# A minibinder against the Chitinophagaceae ribonuclease P protein

The binder covers a sheet on the ribonuclease P protein component from Chitinophagaceae, along with a neighbouring loop and helix rich in lysine and arginine. It has 68 residues, forming an N-terminal loop and two helices. All structures and outcomes here are computed predictions, with nothing measured in a laboratory.

Target sequence: MAKPFGLGKKEKLKSRKQIDTLFASGKSFTVFPIRVTYRFVSSADEHHAQIGVTVSKRYFKKAVDRNKVKRLLREAYRLQKAELAGQLQQSKLKAYLFFIYTDKTIASFDVFKTAMSACLRKLQNKLATVHEDTV

Starting binder: QNFFGDEEFTEKELRELLRDFLEDLDEFLEKMKKAKSKKEKKELEEELEDAEETYVVLQEFMKQFENQ

Each design is made from, and compared with, the baseline: the best binder so far.

## Design 1

Changing E to D at position 52 and E to R at position 60 lowers predicted affinity, so the baseline stays. Binder E52 has no stable partner, whereas E60 forms a salt bridge with target R39. Arginine could repel R39, but the variant cannot be placed reliably.

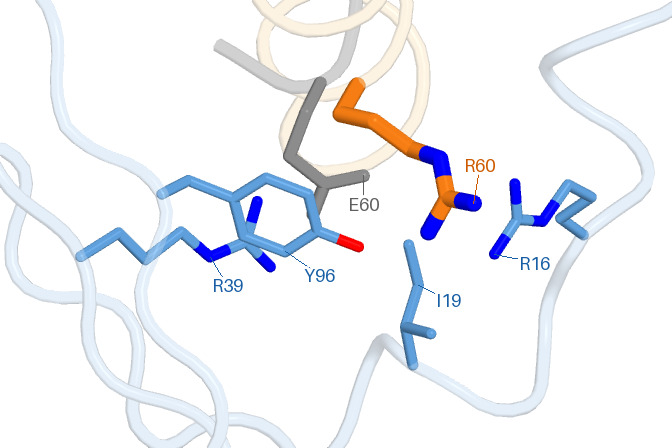
E to R at position 60, overlaid on the earlier pose near target R39 and Y96, with the old side chain gray, the new orange and target residues blue. The close-ups each come from a single predicted structure, whose polar contacts are dashed; only those that persist from model to model count as bonds in the text.

## Design 2

With E to D at position 16 and E to R at position 66, the design ranks about the same and is not kept. The shorter binder D16 loses the salt bridge to target R58, suggesting that this pairing matters little here. Position 66 makes no lasting contact either way.

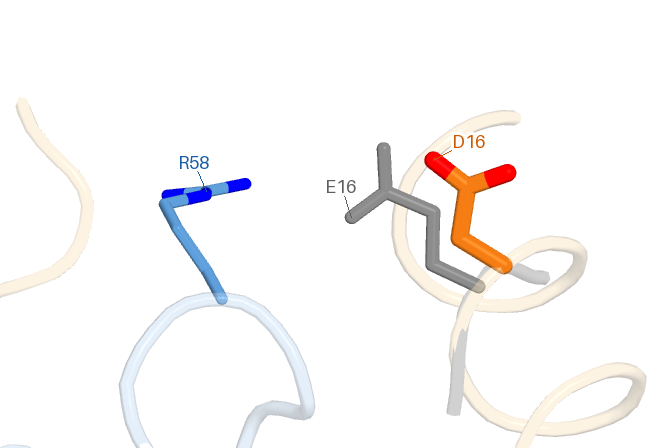
E to D at position 16, with target R58.

## Design 3

Changing F to G at position 4 and F to I at position 9 greatly increases predicted affinity, giving a new baseline. Binder F9 lies against target R35 and I100. In a shifted pose, I9 instead meets target G26 and T37, forming a backbone-to-backbone hydrogen bond with G26. Position 4 has no stable contact before or after. Removing the bulky rings may let the loop settle along the sheet's edge, though neither change is isolated.

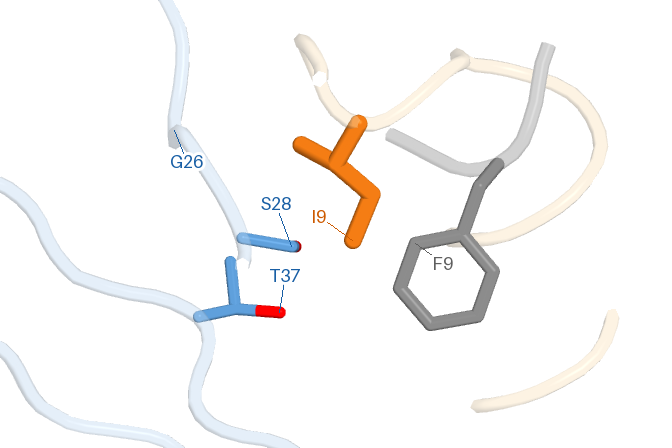
F to I at position 9, with target G26, S28 and T37 and the old binder overlaid on the new pose.

## Design 4

With L to P at position 58 and E to R at position 60, the design ranks far lower and is dropped. Binder L58 normally touches target F98, and E60 pairs with target R39. The new pose is uncertain, but proline plausibly distorts the second helix, compounding the charge reversal.

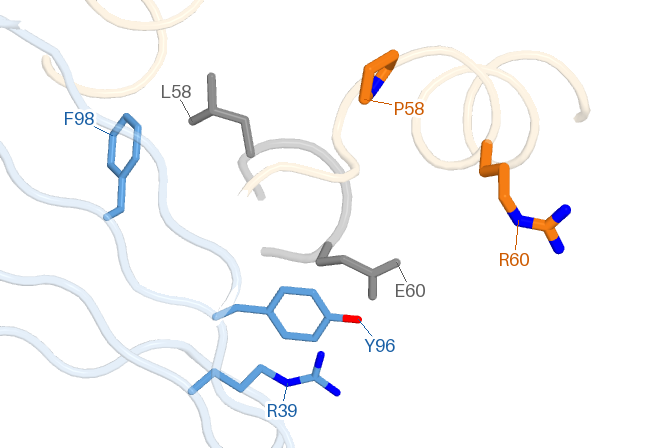
L to P at position 58 and E to R at position 60, overlaid on the earlier pose near target R39, Y96 and F98.

## Design 5

After changing E to G at position 7 and E to M at position 43, predicted affinity is higher, and both changes carry forward. Binder G7 retains backbone bonding to target S28, while neither residue at 43 engages the target steadily. The pose shifts, bringing binder E16, L17 and D20 to target R58, T54 and K57, respectively, as some loop contacts disappear. Glycine's flexibility may permit this adjustment.

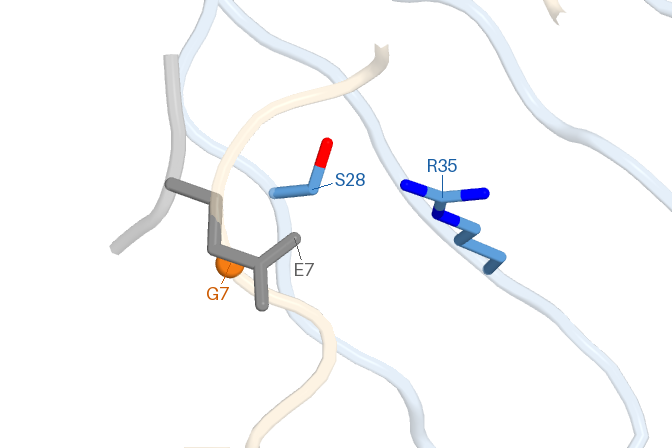
E to G at position 7, with target S28 and R35.

## Design 6

Changing F to R at position 3 and E to S at position 16 decreases predicted affinity, and neither is kept. The binder loses a faint contact with target T30 and its salt bridge to target R58. Since losing that bridge is tolerated in design 2, the cost may instead reflect a less negative binder facing a basic target.

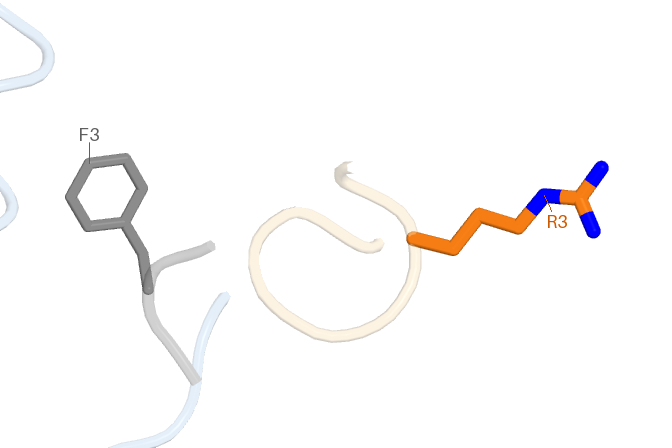
F to R at position 3, with no target residue near enough to draw.

## Design 7

With L to K at position 17 and E to P at position 53, predicted affinity is far lower, and the baseline stands. Binder L17 touches target T54, S56 and I100; K17 brings a charge beside target T54 and F98. Binder P53 loses the glutamate's hydrogen bond to the target I51 backbone and its salt bridge to R74, and may bend the helix. Either change could be responsible.

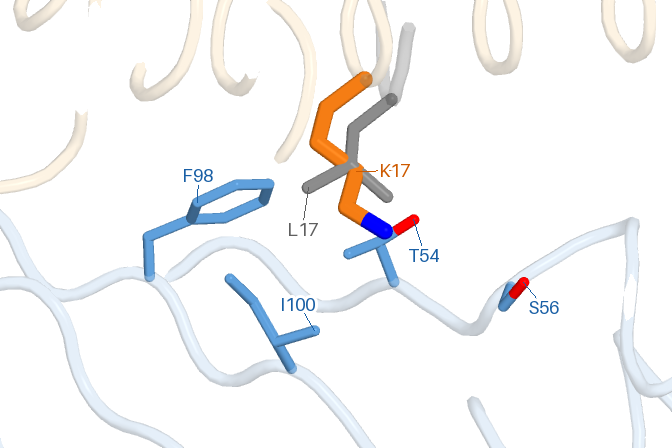
L to K at position 17, with target T54, S56, F98 and I100.

## Design 8

The design with T to F at position 54 and V to W at position 57 ranks far lower and is discarded. Binder T54 and V57 sit against target G52, and the threonine hydrogen-bonds to target R74 and the V53 backbone. Large rings probably cannot fit here, although no dependable pose is available to show this.

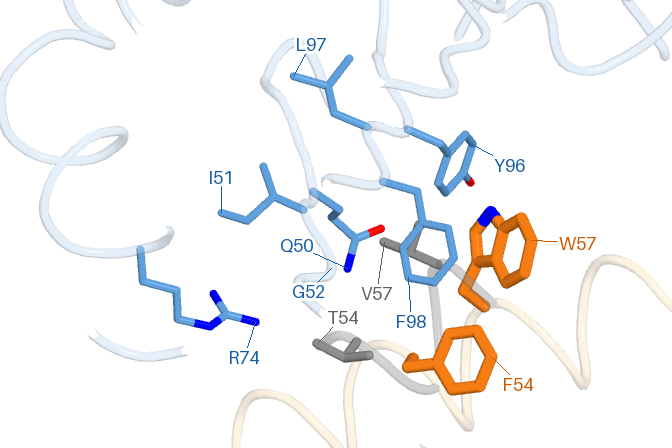
T to F at position 54 and V to W at position 57, overlaid on the earlier pose near target Q50, G52, R74 and F98.

## Design 9

Changing L to F at position 17 and V to I at position 56 increases predicted affinity, and this design becomes the baseline. Binder F17 keeps contact with target T54 and I100 and reaches F98, which binder I9 now also touches. Position 56 only grazes target Q50 in either form. Fuller coverage of the hydrophobic patch is a likely explanation, though the changes are not separated.

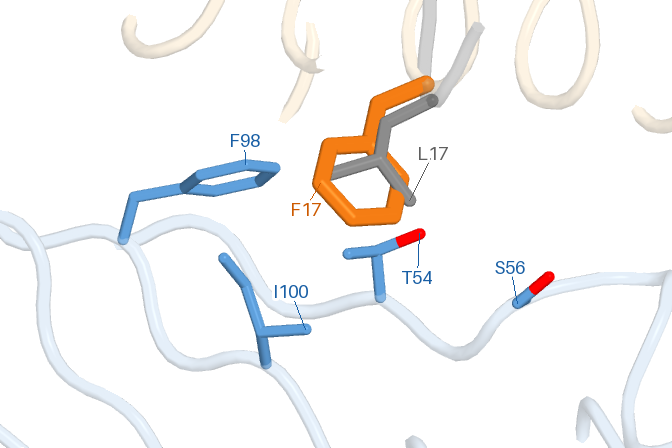
L to F at position 17, with target T54, S56, F98 and I100.

## Design 10

With E to D at position 47 and E to N at position 53, the design ranks lower and is set aside. In a shifted pose, binder D47 gains salt bridges to target R71 and R74, but N53 loses the hydrogen bond to the target I51 backbone. The added charge pairs apparently do not compensate.

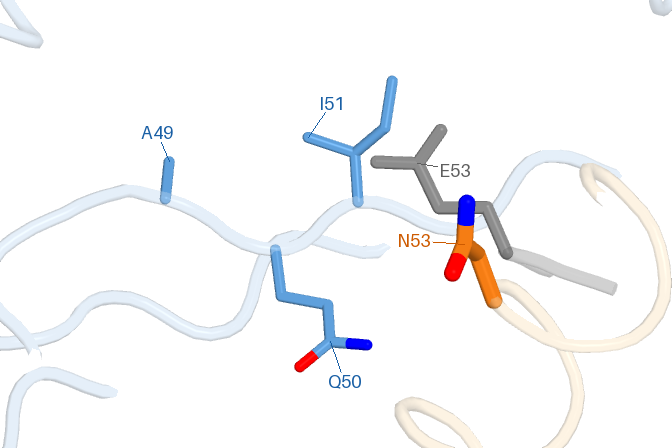
E to N at position 53, with target A49, Q50 and I51.

## Design 11

Combining E to N at position 53 with M to R at position 62 sharply decreases predicted affinity, so neither is retained. Binder N53 hydrogen-bonds to target Q50 instead of the I51 backbone, and binder I9 leaves target F98. Position 62 has no stable partner in either form, and the contacts do not clearly explain the size of the drop.

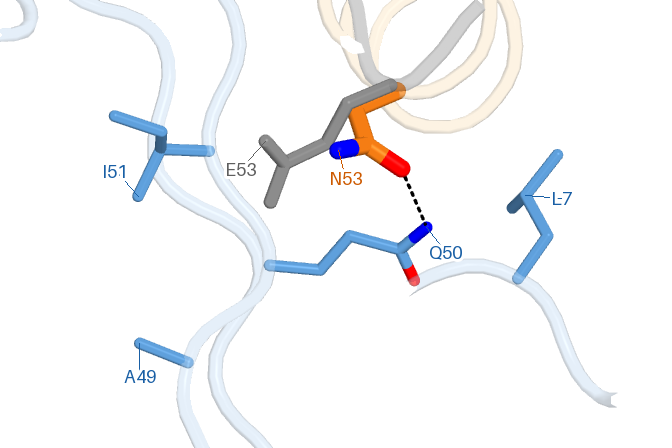
E to N at position 53, with target L7, A49, Q50 and I51.

## Design 12

After changing D to S at position 24 and E to D at position 47, predicted affinity is lower, leaving the baseline in place. Binder D24 forms salt bridges with target K57, R66 and K70, which neutral serine scarcely reaches. That loss probably outweighs new bridges from binder D47 to target R71 and binder E27 to target R66.

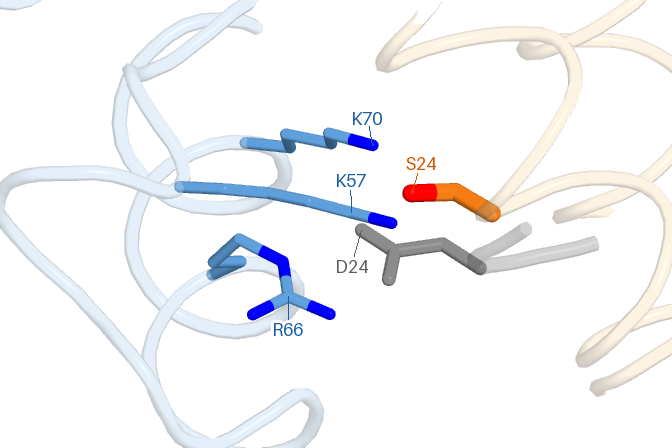
D to S at position 24, with target K57, R66 and K70.

## Design 13

Changing F to M at position 3 and L to I at position 58 leaves predicted affinity essentially unchanged, and the baseline remains. Binder M3 gains a contact with target T102, without evident benefit. Binder I58 preserves the contact with target F98, suggesting that a similar hydrophobic side chain suffices.

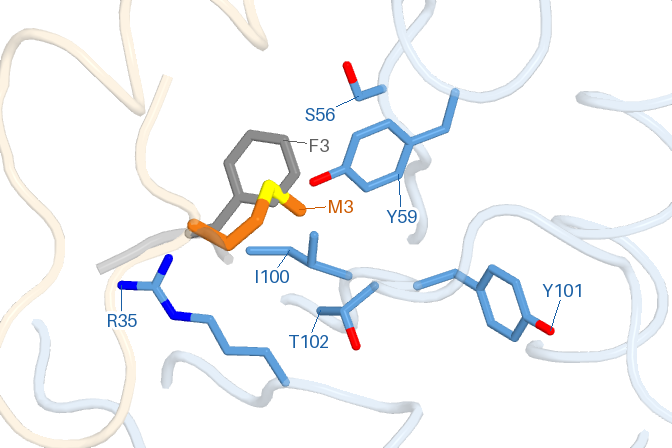
F to M at position 3, with target residues including R35, I100 and T102.

## Design 14

With F to N at position 21 and F to M at position 61, the design ranks far lower and is dropped. Binder M61 stays near target T37, Y38, R39 and Y96 but loses the ring's contacts with G26 and F98. Binder E53 also releases target I51. Binder F21 has no stable target contact, so its replacement may disturb the binder's own core.

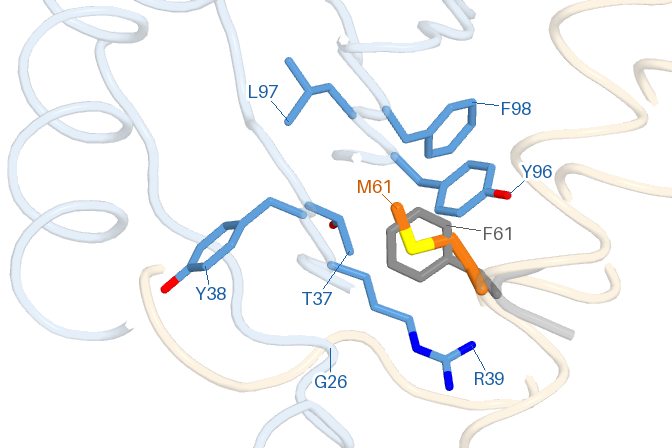
F to M at position 61, with target residues including G26, T37, Y96 and F98.

## Design 15

Changing E to D at position 27 and L to E at position 58 lowers predicted affinity, and neither carries forward. Binder D27 loses slight contacts with target A63 and R66. Binder E58 still meets target F98, where a charge probably suits the nonpolar ring poorly. The binder loop also loses its backbone pairing with target G26 and S28.

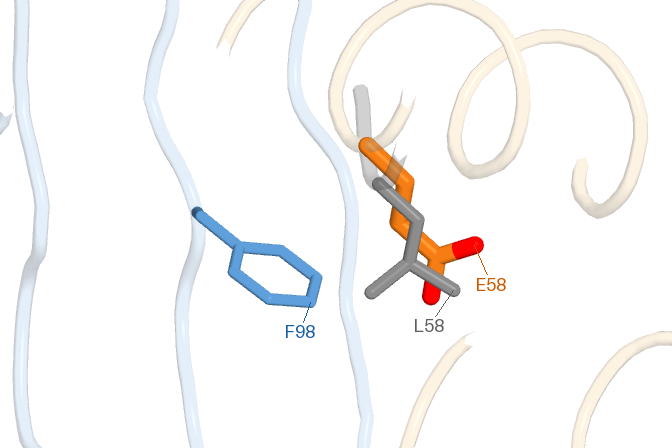
L to E at position 58, with target F98.

## Design 16

With E to I at position 16 and D to N at position 24, predicted affinity decreases greatly, and the baseline holds. Binder I16 cannot form the salt bridge to target R58. Binder N24 hydrogen-bonds to target R66 but loses the salt bridges to K57, R66 and K70. Asparagine is close to aspartate in size, so lost charge, possibly at both positions, is the likely cause.

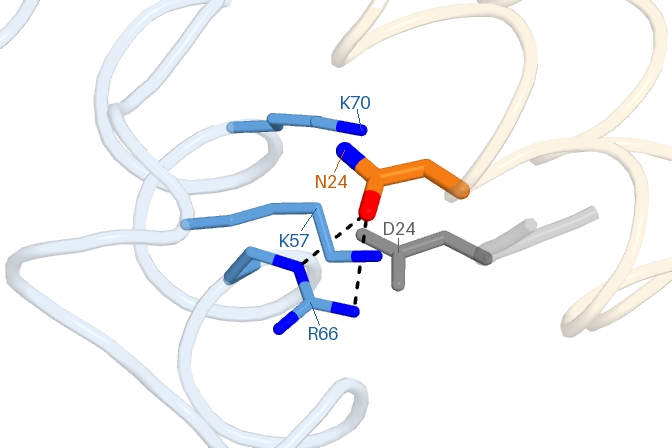
D to N at position 24, with target K57, R66 and K70.

## What the predictions favor

Design 9 is the overall best and ranks far higher than the start. It carries the new residues G4, G7, I9, F17, M43 and I56.

Final binder: QNFGGDGEITEKELREFLRDFLEDLDEFLEKMKKAKSKKEKKMLEEELEDAEETYIVLQEFMKQFENQ

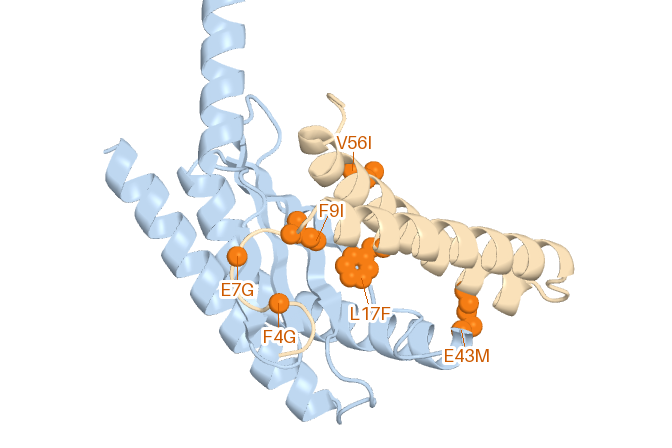
The final complex, with the target pale blue, the binder pale orange and side chains that differ from the start as orange spheres.

Because the changes come in pairs, preferences at single positions are inferences. The predictions favor hydrophobic coverage around target F98, with aromatic rings at binder positions 17 and 61, isoleucine at 9, and leucine or isoleucine at 58. Compact side chains suit positions 54 and 57, where the helix lies close to the sheet. A glycine-containing loop appears to suit backbone pairing with target G26 and S28.

Around this patch, the predictions favor acidic binder residues: D24 for target K57, R66 and K70, E53 for the target I51 backbone, and E60 for target R39. They disfavor neutralizing or reversing these charges, placing charges on the hydrophobic patch, crowding positions 54 and 57, and putting proline in the second helix.